Biochemist: The target is a bacterial acyl carrier protein: MKRNAERLRCLAAEREGESICDFARDFDTRQVDTWIVRAVYEQLQYHLADVSPAFPVRASDRLKEDLLLDDDDLDMDIAQEVEQRAGRSLDDTSTNPYFGKVKTVRDLVMFFQSQPK

The starting binder is an antibody Fv: VH: QVQLQESGPGLVKPSQTLSLTCSFSGFDEDYEYSRFGWIRQPSGKGLEWLAHISSTGRATYNPSLKSRLTISKDTSKNQVSLKITSVTAADTAVYFCAHDIALFFALDYWGQGTLVTVSS VL: DIQMTQSTSSLSASVGDRVTITCRASQSISSRLNWYQQKPGKAVKLLIYYAKSLESGVPSRFSGSGSGTDYTLTISSLQQEDFATYFCQQSYTRLWTFGQGTKLEIK

A model of the two together, with the target as the first chain:
């Protein structure tokens, strides 16, 4: 792990008791597929499990600066799993307004939301 | 206007360190987060990926050369550099730098390449 | 390591022909397959990413197909400027690998 785990443990302690329900509250679930919201949340928790079990992820977290994830975590591991679980095609990403601009967890959810089934 | 330009020594003697620099400009992005790789091509042969530097500055290397490679990025100079230690004739090749895009690691822009010959 | 095999190293065709170049991965790569064109004296050009997505500015006569282990680049009507060497590349794992290349020669 090439992360500063101490900072992440502090964030987890500050957020004790937060759940996927708190995370989902930041999205309009009439317009955002709840399968994407769940897949992103669970995959981020999986990748942070060595720091804290069930890490309380927030939509405003910056993927690299706050969660200390890198390109291979995001573009290979997480993206491949979310694509599978949410059933979203990665064809024709050139029209996706979030392509190449994903910085926060919210951006990651909205990237997949912008892809066709 | 996206531009990538490799600069290298042309000729290097065996056992020396090969140093390459790639100057980049024209990307519509924050350069601290730009991602780059180095690829080489020996004469009449295929392409071999050497190294990648991530948007956070983390290096990944081809395992067959890992102990000899160092990639770095200096955003104050808009440069990506590669060093290869202890070179031999097998390191004679055209060296390319390239930018990659999120999600697919597709090398969307390449430099023209710079020839490096390792010869006594 | 994922080996990428382009079984044809050289191919000759005439202007107007439909040309197919194949690429096989040693394991499934879930469409993480990119195609590149290399012409003498020019920068290498990305043609296709994610197996079948056409890069901006690439002529529509180029298309990509395939899944799993078997991938294909097709030029529907060969033009004089398509004389080049074509490489596939997988980006499924952290160790990116290229096929050996297929040199397309125009008769």
């Amino acid at each position: 792990m090439k992360r500063n785990a101490e900072r992440l443990r502090c964030l987890a302690a500050e957020r004790e008791g937060e759940s996927i329900c708190d995370f989902a509250r930041d999205f309009d679930t009439r317009q955002v597929d709840t399968w994407i919201v769940r897949a992103v949340y669970e995959q981020l928790q999986y990748h942070l499990a060595d720091v804290s079990p069930a890490f309380p992820v927030r939509a405003s977290d910056r993927l690299k600066e706050d969660l200390l994830l890198d390109d291979d975590d995001l573009d290979m591991d997480i993206a491949q799993e979310v694509e599978q679980r949410a059933g979203r095609s990665l064809d024709d990403t050139s029209t996706n307004p979030y392509f190449g601009k994903v910085k926060t967890v919210r951006d990651l959810v909205m990237f997949f939301q912008s892809q066709p089934k | 206007q996206v531009q990538l330009q490799e600069s290298g020594p042309g000729l290097v003697k065996p056992s020396q360190t090969l140093s390459l620099t790639c100057s980049f400009s024209g990307f519509d992005e924050d350069y601290e987060y730009s991602r780059f790789g180095w690829i080489r091509q020996p004469s009449g042969k295929g392409l071999e990926w050497l190294a990648h530097i991530s948007s956070t500055g983390r290096a990944t290397y081809n395992p067959s050369l890992k102990s000899r490679l160092t990639i770095s990025k200096d955003t104050s100079k808009n440069q990506v550099s590669l060093k290869i230690t202890s070179v031999t004739a097998a390191d004679t090749a055209v060296y390319f730098c390239a930018h990659d895009i999120a999600l697919f690691f597709a090398l969307d822009y390449w430099g023209q390449g710079t020839l490096v010959t390792v010869s006594s | 390591d994922i080996q990428m095999t382009q079984s044809t190293s050289s191919l000759s065709a005439s202007v107007g022909d439909r040309v197919t170049i194949t690429c096989r991965a040693s394991q499934s790569i879930s469409s993480r397959l990119n195609w590149y064109q290399q012409k003498p004296g020019k920068a290498v050009k990305l043609l296709i990413y994610y197996a079948k997505s056409l890069e901006s500015g690439v002529p529509s006569r180029f298309s990509g197909s395939g899944s799993g282990t078997d991938y294909t680049l097709t030029i529907s009507s060969l033009q004089q400027e398509d004389f080049a060497t074509y490489f596939c590349q997988q980006s499924y794992t952290r160790l990116w690998t290229f096929g050996q290349g297929t040199k397309l020669e125009i008769k």

What does the site look like?

Structural biologist: It is largely helical and acidic, with D70, D71, D72, D75 and E83 alongside hydrophobic L74, L90, F99 and F111. All structures and binding effects here are computed, not measured. Binder residues carry HC or LC for heavy or light chain, unprefixed residues are the target's, and numbering is sequential along each chain.

Biochemist: The opening round replaces LC Y92, which rests against Q80. Should LC Y92→K be avoided?

Structural biologist: Not necessarily; it is predicted to be neutral. The lysine hydrogen-bonds to Q80, apparently an even trade for the ring's packing. The parent sequence, our best so far, stays unchanged.

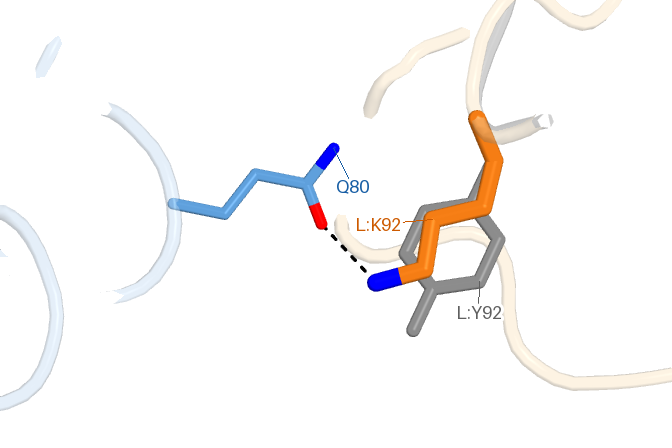
LC Y92→K beside Q80, with the old side chain gray, the new one orange and target residues blue. Dashes in these pictures mark polar contacts in a single prediction; the discussion ignores those that don't recur across predictions.

Biochemist: HC S54 and HC T56 both hydrogen-bond to D70. Would HC S54→R with HC T56→R make a stronger or weaker candidate?

Structural biologist: Much weaker, the prediction suggests, and no reliable pose emerges. Arginine complements the charge here, but two long side chains may not fit where small hydroxyl groups sit.

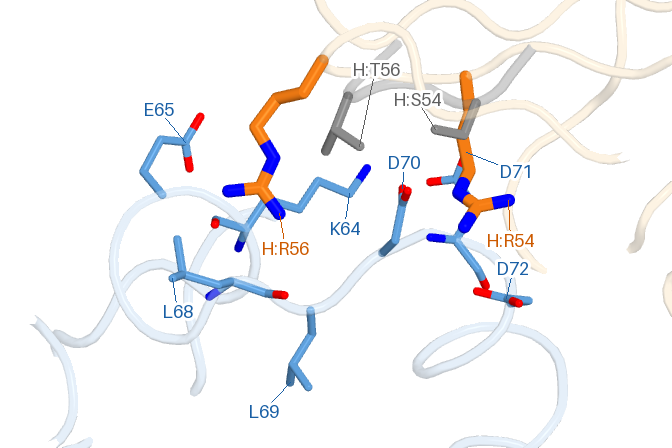
HC S54→R and HC T56→R, overlaid on the parent pose near K64, D70 and D71.

Biochemist: HC Y33 hydrogen-bonds to E65, while LC S53 grazes D91 and D92. How would a binder carrying HC Y33→R and LC S53→H fare?

Structural biologist: Likely far worse than the parent sequence. The model cannot place it confidently, so there are no contacts to show which replacement is responsible.

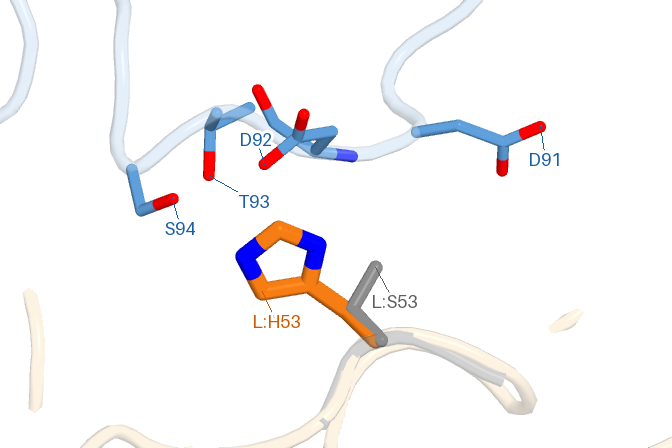
LC S53→H, overlaid on the parent pose near D91 and D92.

Biochemist: In CDR-H3, HC I101 lies against F99. With HC I101→Y, which direction would binding move?

Structural biologist: Upward, by prediction, and this becomes the parent sequence. Tyrosine keeps the F99 contact, perhaps suiting it better as a fellow aromatic. HC Y31 now also meets F99 and HC E32 forms a salt bridge with K64, although some polar contacts go, including the bond from HC Y33 to E65.

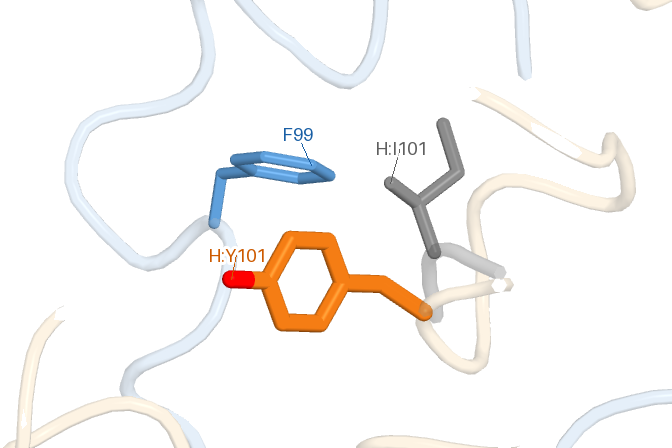
HC I101→Y beside F99.

Biochemist: HC A59 has no stable target contact, and HC Y101 touches F99. How would HC A59→G with HC Y101→I change engagement?

Structural biologist: It weakens predicted engagement. The pose shifts, neither new residue holds a steady contact, and HC Y31 leaves F99. Given the previous round, losing the tyrosine is the likelier cause, though the glycine is not tested separately.

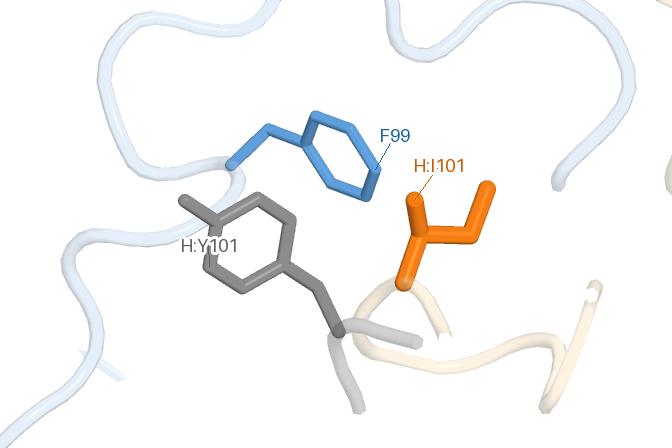
HC Y101→I shown with F99.

Biochemist: LC R32 forms a salt bridge with E83, and LC K52 another with D91. What's the verdict on LC R32→K with LC K52→F?

Structural biologist: Unfavorable: weaker computed binding. LC K32 keeps the E83 bridge and touches Q80, but LC F52 finds no lasting partner. Losing the charge pair with D91 may be the cost, though either replacement could contribute.

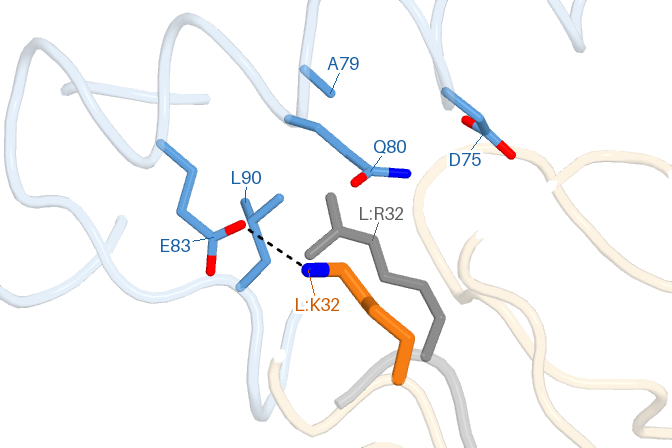
LC R32→K near Q80 and E83.

Biochemist: HC L103 nestles against L74 and F111, while LC R94 pairs with D72 and D73 and touches M76. Should HC L103→Y with LC R94→H be avoided?

Structural biologist: Yes, predicted binding drops sharply, with no dependable pose. Tyrosine may be too large for the leucine's hydrophobic niche, and the shorter, mostly neutral histidine probably cannot keep the salt bridges.

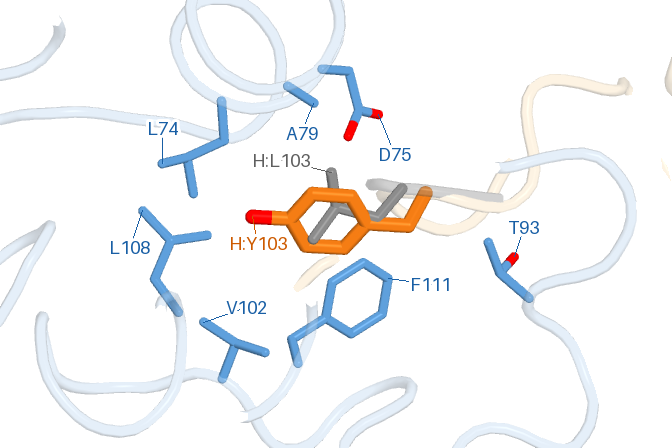
HC L103→Y among L74, V102, L108 and F111.

Biochemist: Back at the bridges to E83 and D91, would LC R32→Y with LC K52→S be stronger or weaker?

Structural biologist: Far weaker, according to the model, which settles on no trustworthy pose. Removing two positive charges that face acidic residues is a plausible reason.

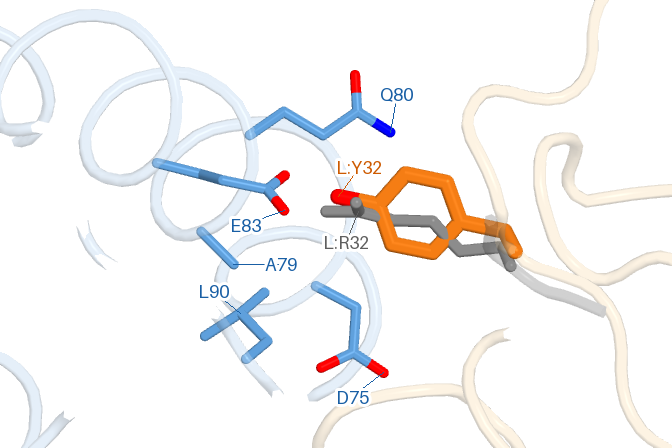
LC R32→Y, overlaid on the parent pose near Q80, E83 and L90.

Biochemist: HC Y33 now hydrogen-bonds to the backbone of K64 and L69 and contacts D70, D71 and L74. HC A59 still has no steady partner. How would HC Y33→F with HC A59→G fare?

Structural biologist: It is expected to bind better, and both replacements enter the parent sequence. Phenylalanine gives up those hydrogen bonds but packs more widely, adding L63 and L69, while the HC S34 backbone bonds to D71. This niche may prefer a plain ring. HC G59 makes no stable contact but could ease the loop's geometry, so the credit cannot be assigned.

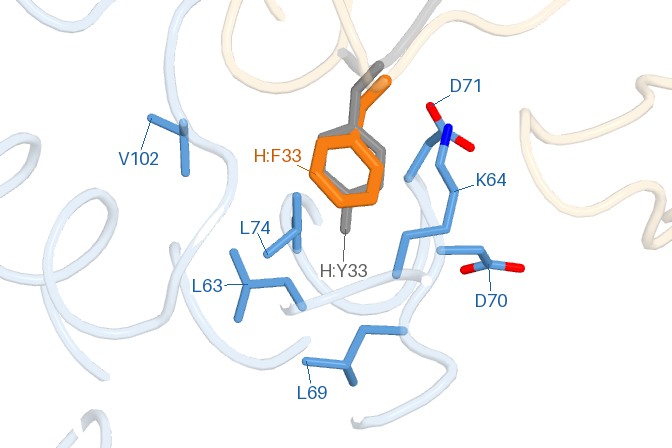
HC Y33→F among L63, K64, L69 and L74.

Biochemist: HC Y31 sits against F99 and G100, and LC R32 still pairs with E83. If the parent sequence acquires HC Y31→L and LC R32→Y, where does binding go?

Structural biologist: Steeply downward in the prediction, leaving the pose uncertain. An aromatic contact and a salt bridge are both at stake, and this round cannot separate them.

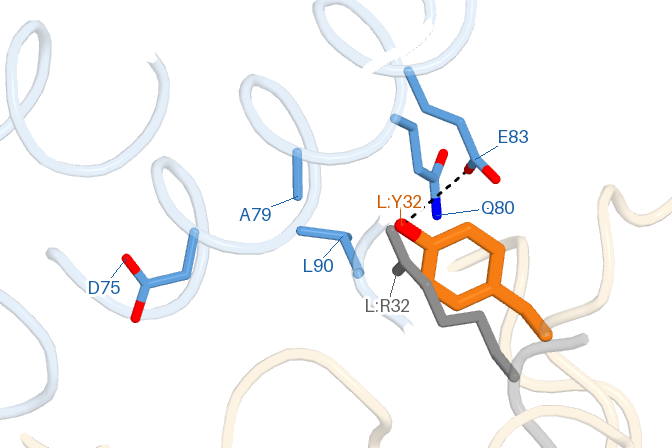
LC R32→Y near D75, Q80 and E83.

Biochemist: How would LC R32→Y alone, replacing that partner of E83, change engagement?

Structural biologist: It greatly weakens modelled engagement, again without a reliable pose. In this parent sequence, the arginine's charge appears to matter a great deal.

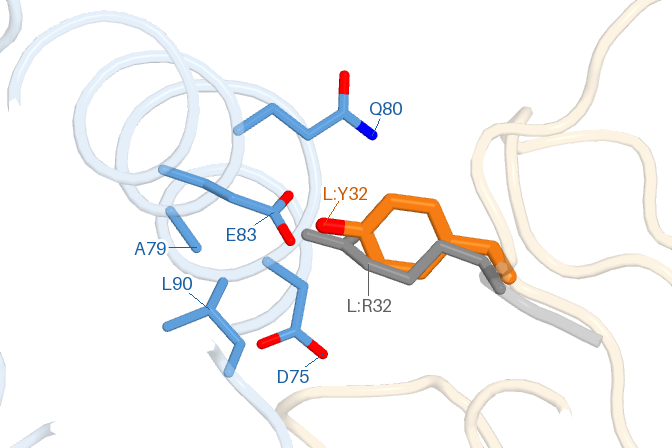
LC R32→Y, overlaid on the parent pose beside A79, Q80 and E83.

Biochemist: And the verdict on HC Y31→L alone, at the contact with F99 and G100?

Structural biologist: Unfavorable: much weaker predicted binding. Leucine makes no steady contact, and nearby HC F33, HC S34 and HC S54 lose contacts with D70 or D71. The tyrosine ring probably helps seat CDR-H1 on the target.

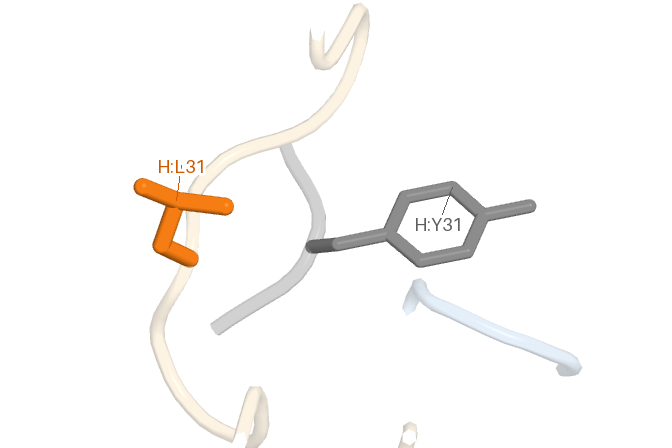
HC Y31→L, with the parent binder overlaid on the new pose and no target residue close enough to draw.

Biochemist: HC S54 hydrogen-bonds to D70, and HC F104 leans on S94 and F99. Should HC S54→R with HC F104→L be avoided?

Structural biologist: Yes, computed binding falls a long way, and the pose is unresolved. Both variants with HC R54 fare badly, which suggests crowding near D70, but losing the ring beside F99 could also hurt.

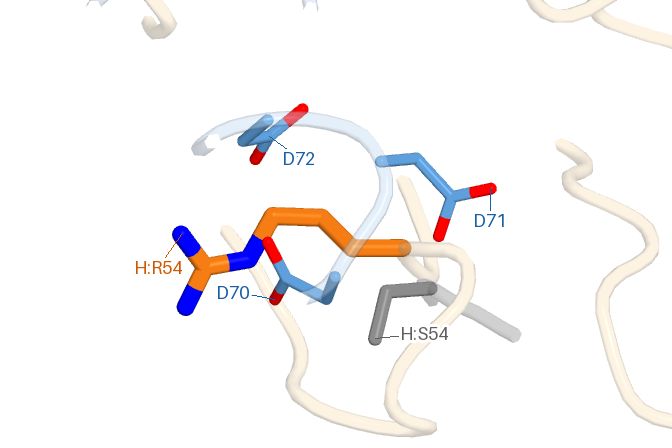
HC S54→R, overlaid on the parent pose near D70, D71 and D72.

Biochemist: HC R35 bridges to D72 and D75, while HC Y31 covers F99 and G100. Is HC Y31→M with HC R35→Y a stronger or weaker candidate?

Structural biologist: Much weaker, as modelled, with no convincing pose. It removes both a ring that seems important and a positive charge within the acidic cluster, and either loss might suffice.

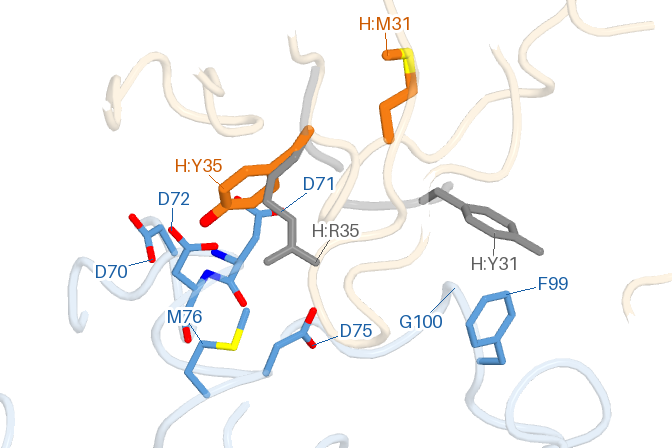
HC Y31→M and HC R35→Y, overlaid on the parent pose with D72, D75, F99 and G100.

Biochemist: HC D100 sits close to the like-charged D75, and LC R32 pairs with E83. How would HC D100→S with LC R32→Y fare?

Structural biologist: Better than the parent sequence, by prediction, so both are kept. HC S100 has no steady contact, while LC Y32 lies against Q80 and L90. HC L103 also reaches V102, and HC F105 reaches Q80. Since LC R32→Y alone does far worse in the same parent, the serine makes the difference. It probably relieves repulsion from D75, making the arginine's charge dispensable. Whether the tyrosine adds anything beyond the serine alone is untested.

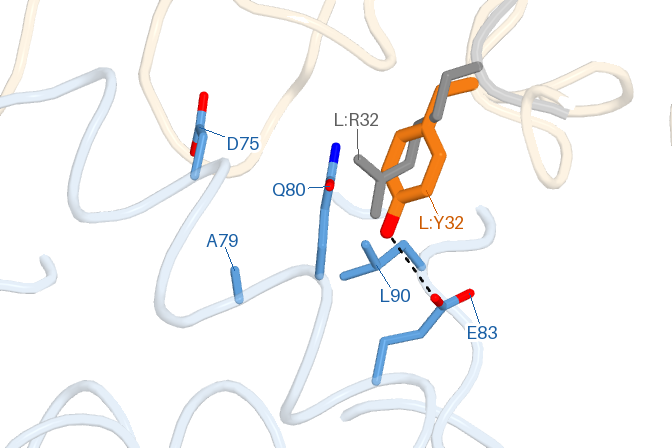
LC R32→Y with Q80, E83 and L90.

Biochemist: Which design comes out best overall?

Structural biologist: That one, predicted to bind far better than the start. It carries HC Y33→F, HC A59→G, HC D100→S, HC I101→Y and LC R32→Y: VH: QVQLQESGPGLVKPSQTLSLTCSFSGFDEDYEFSRFGWIRQPSGKGLEWLAHISSTGRGTYNPSLKSRLTISKDTSKNQVSLKITSVTAADTAVYFCAHSYALFFALDYWGQGTLVTVSS VL: DIQMTQSTSSLSASVGDRVTITCRASQSISSYLNWYQQKPGKAVKLLIYYAKSLESGVPSRFSGSGSGTDYTLTISSLQQEDFATYFCQQSYTRLWTFGQGTKLEIK

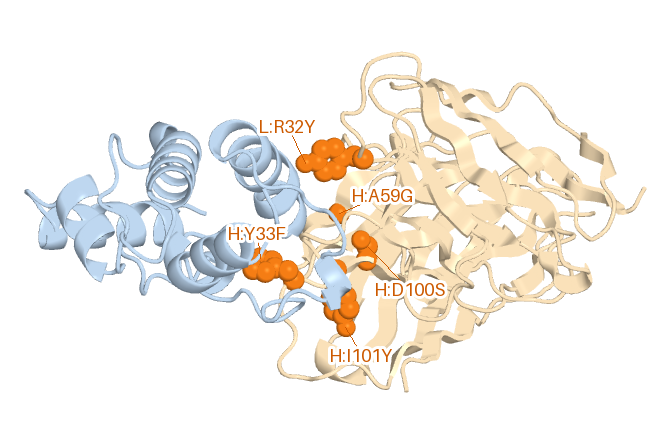
The final complex, with the target pale blue, the binder pale orange and side chains that differ from the start as orange spheres.

Biochemist: So what does this target want from a binder?

Structural biologist: The predictions favor aromatic rings around F99, most clearly HC Y31 and HC Y101, with HC F104 alongside. The best design sets hydrophobic HC F33 against L63 and L74, and HC L103 against L74, L108 and F111. It meets the acidic stretch from D72 to D77 with HC R35 and LC R94, and keeps small polar HC S54 and HC T56 beside D70. Much of this rests on paired replacements, so individual roles are less certain.

The predictions disfavor an acidic side chain near D75, and variants that add bulk at HC S54, HC T56 or HC L103. Giving up a salt bridge is generally costly too, but context matters: tyrosine in place of LC R32 is favored only when the charge of HC D100 goes as well.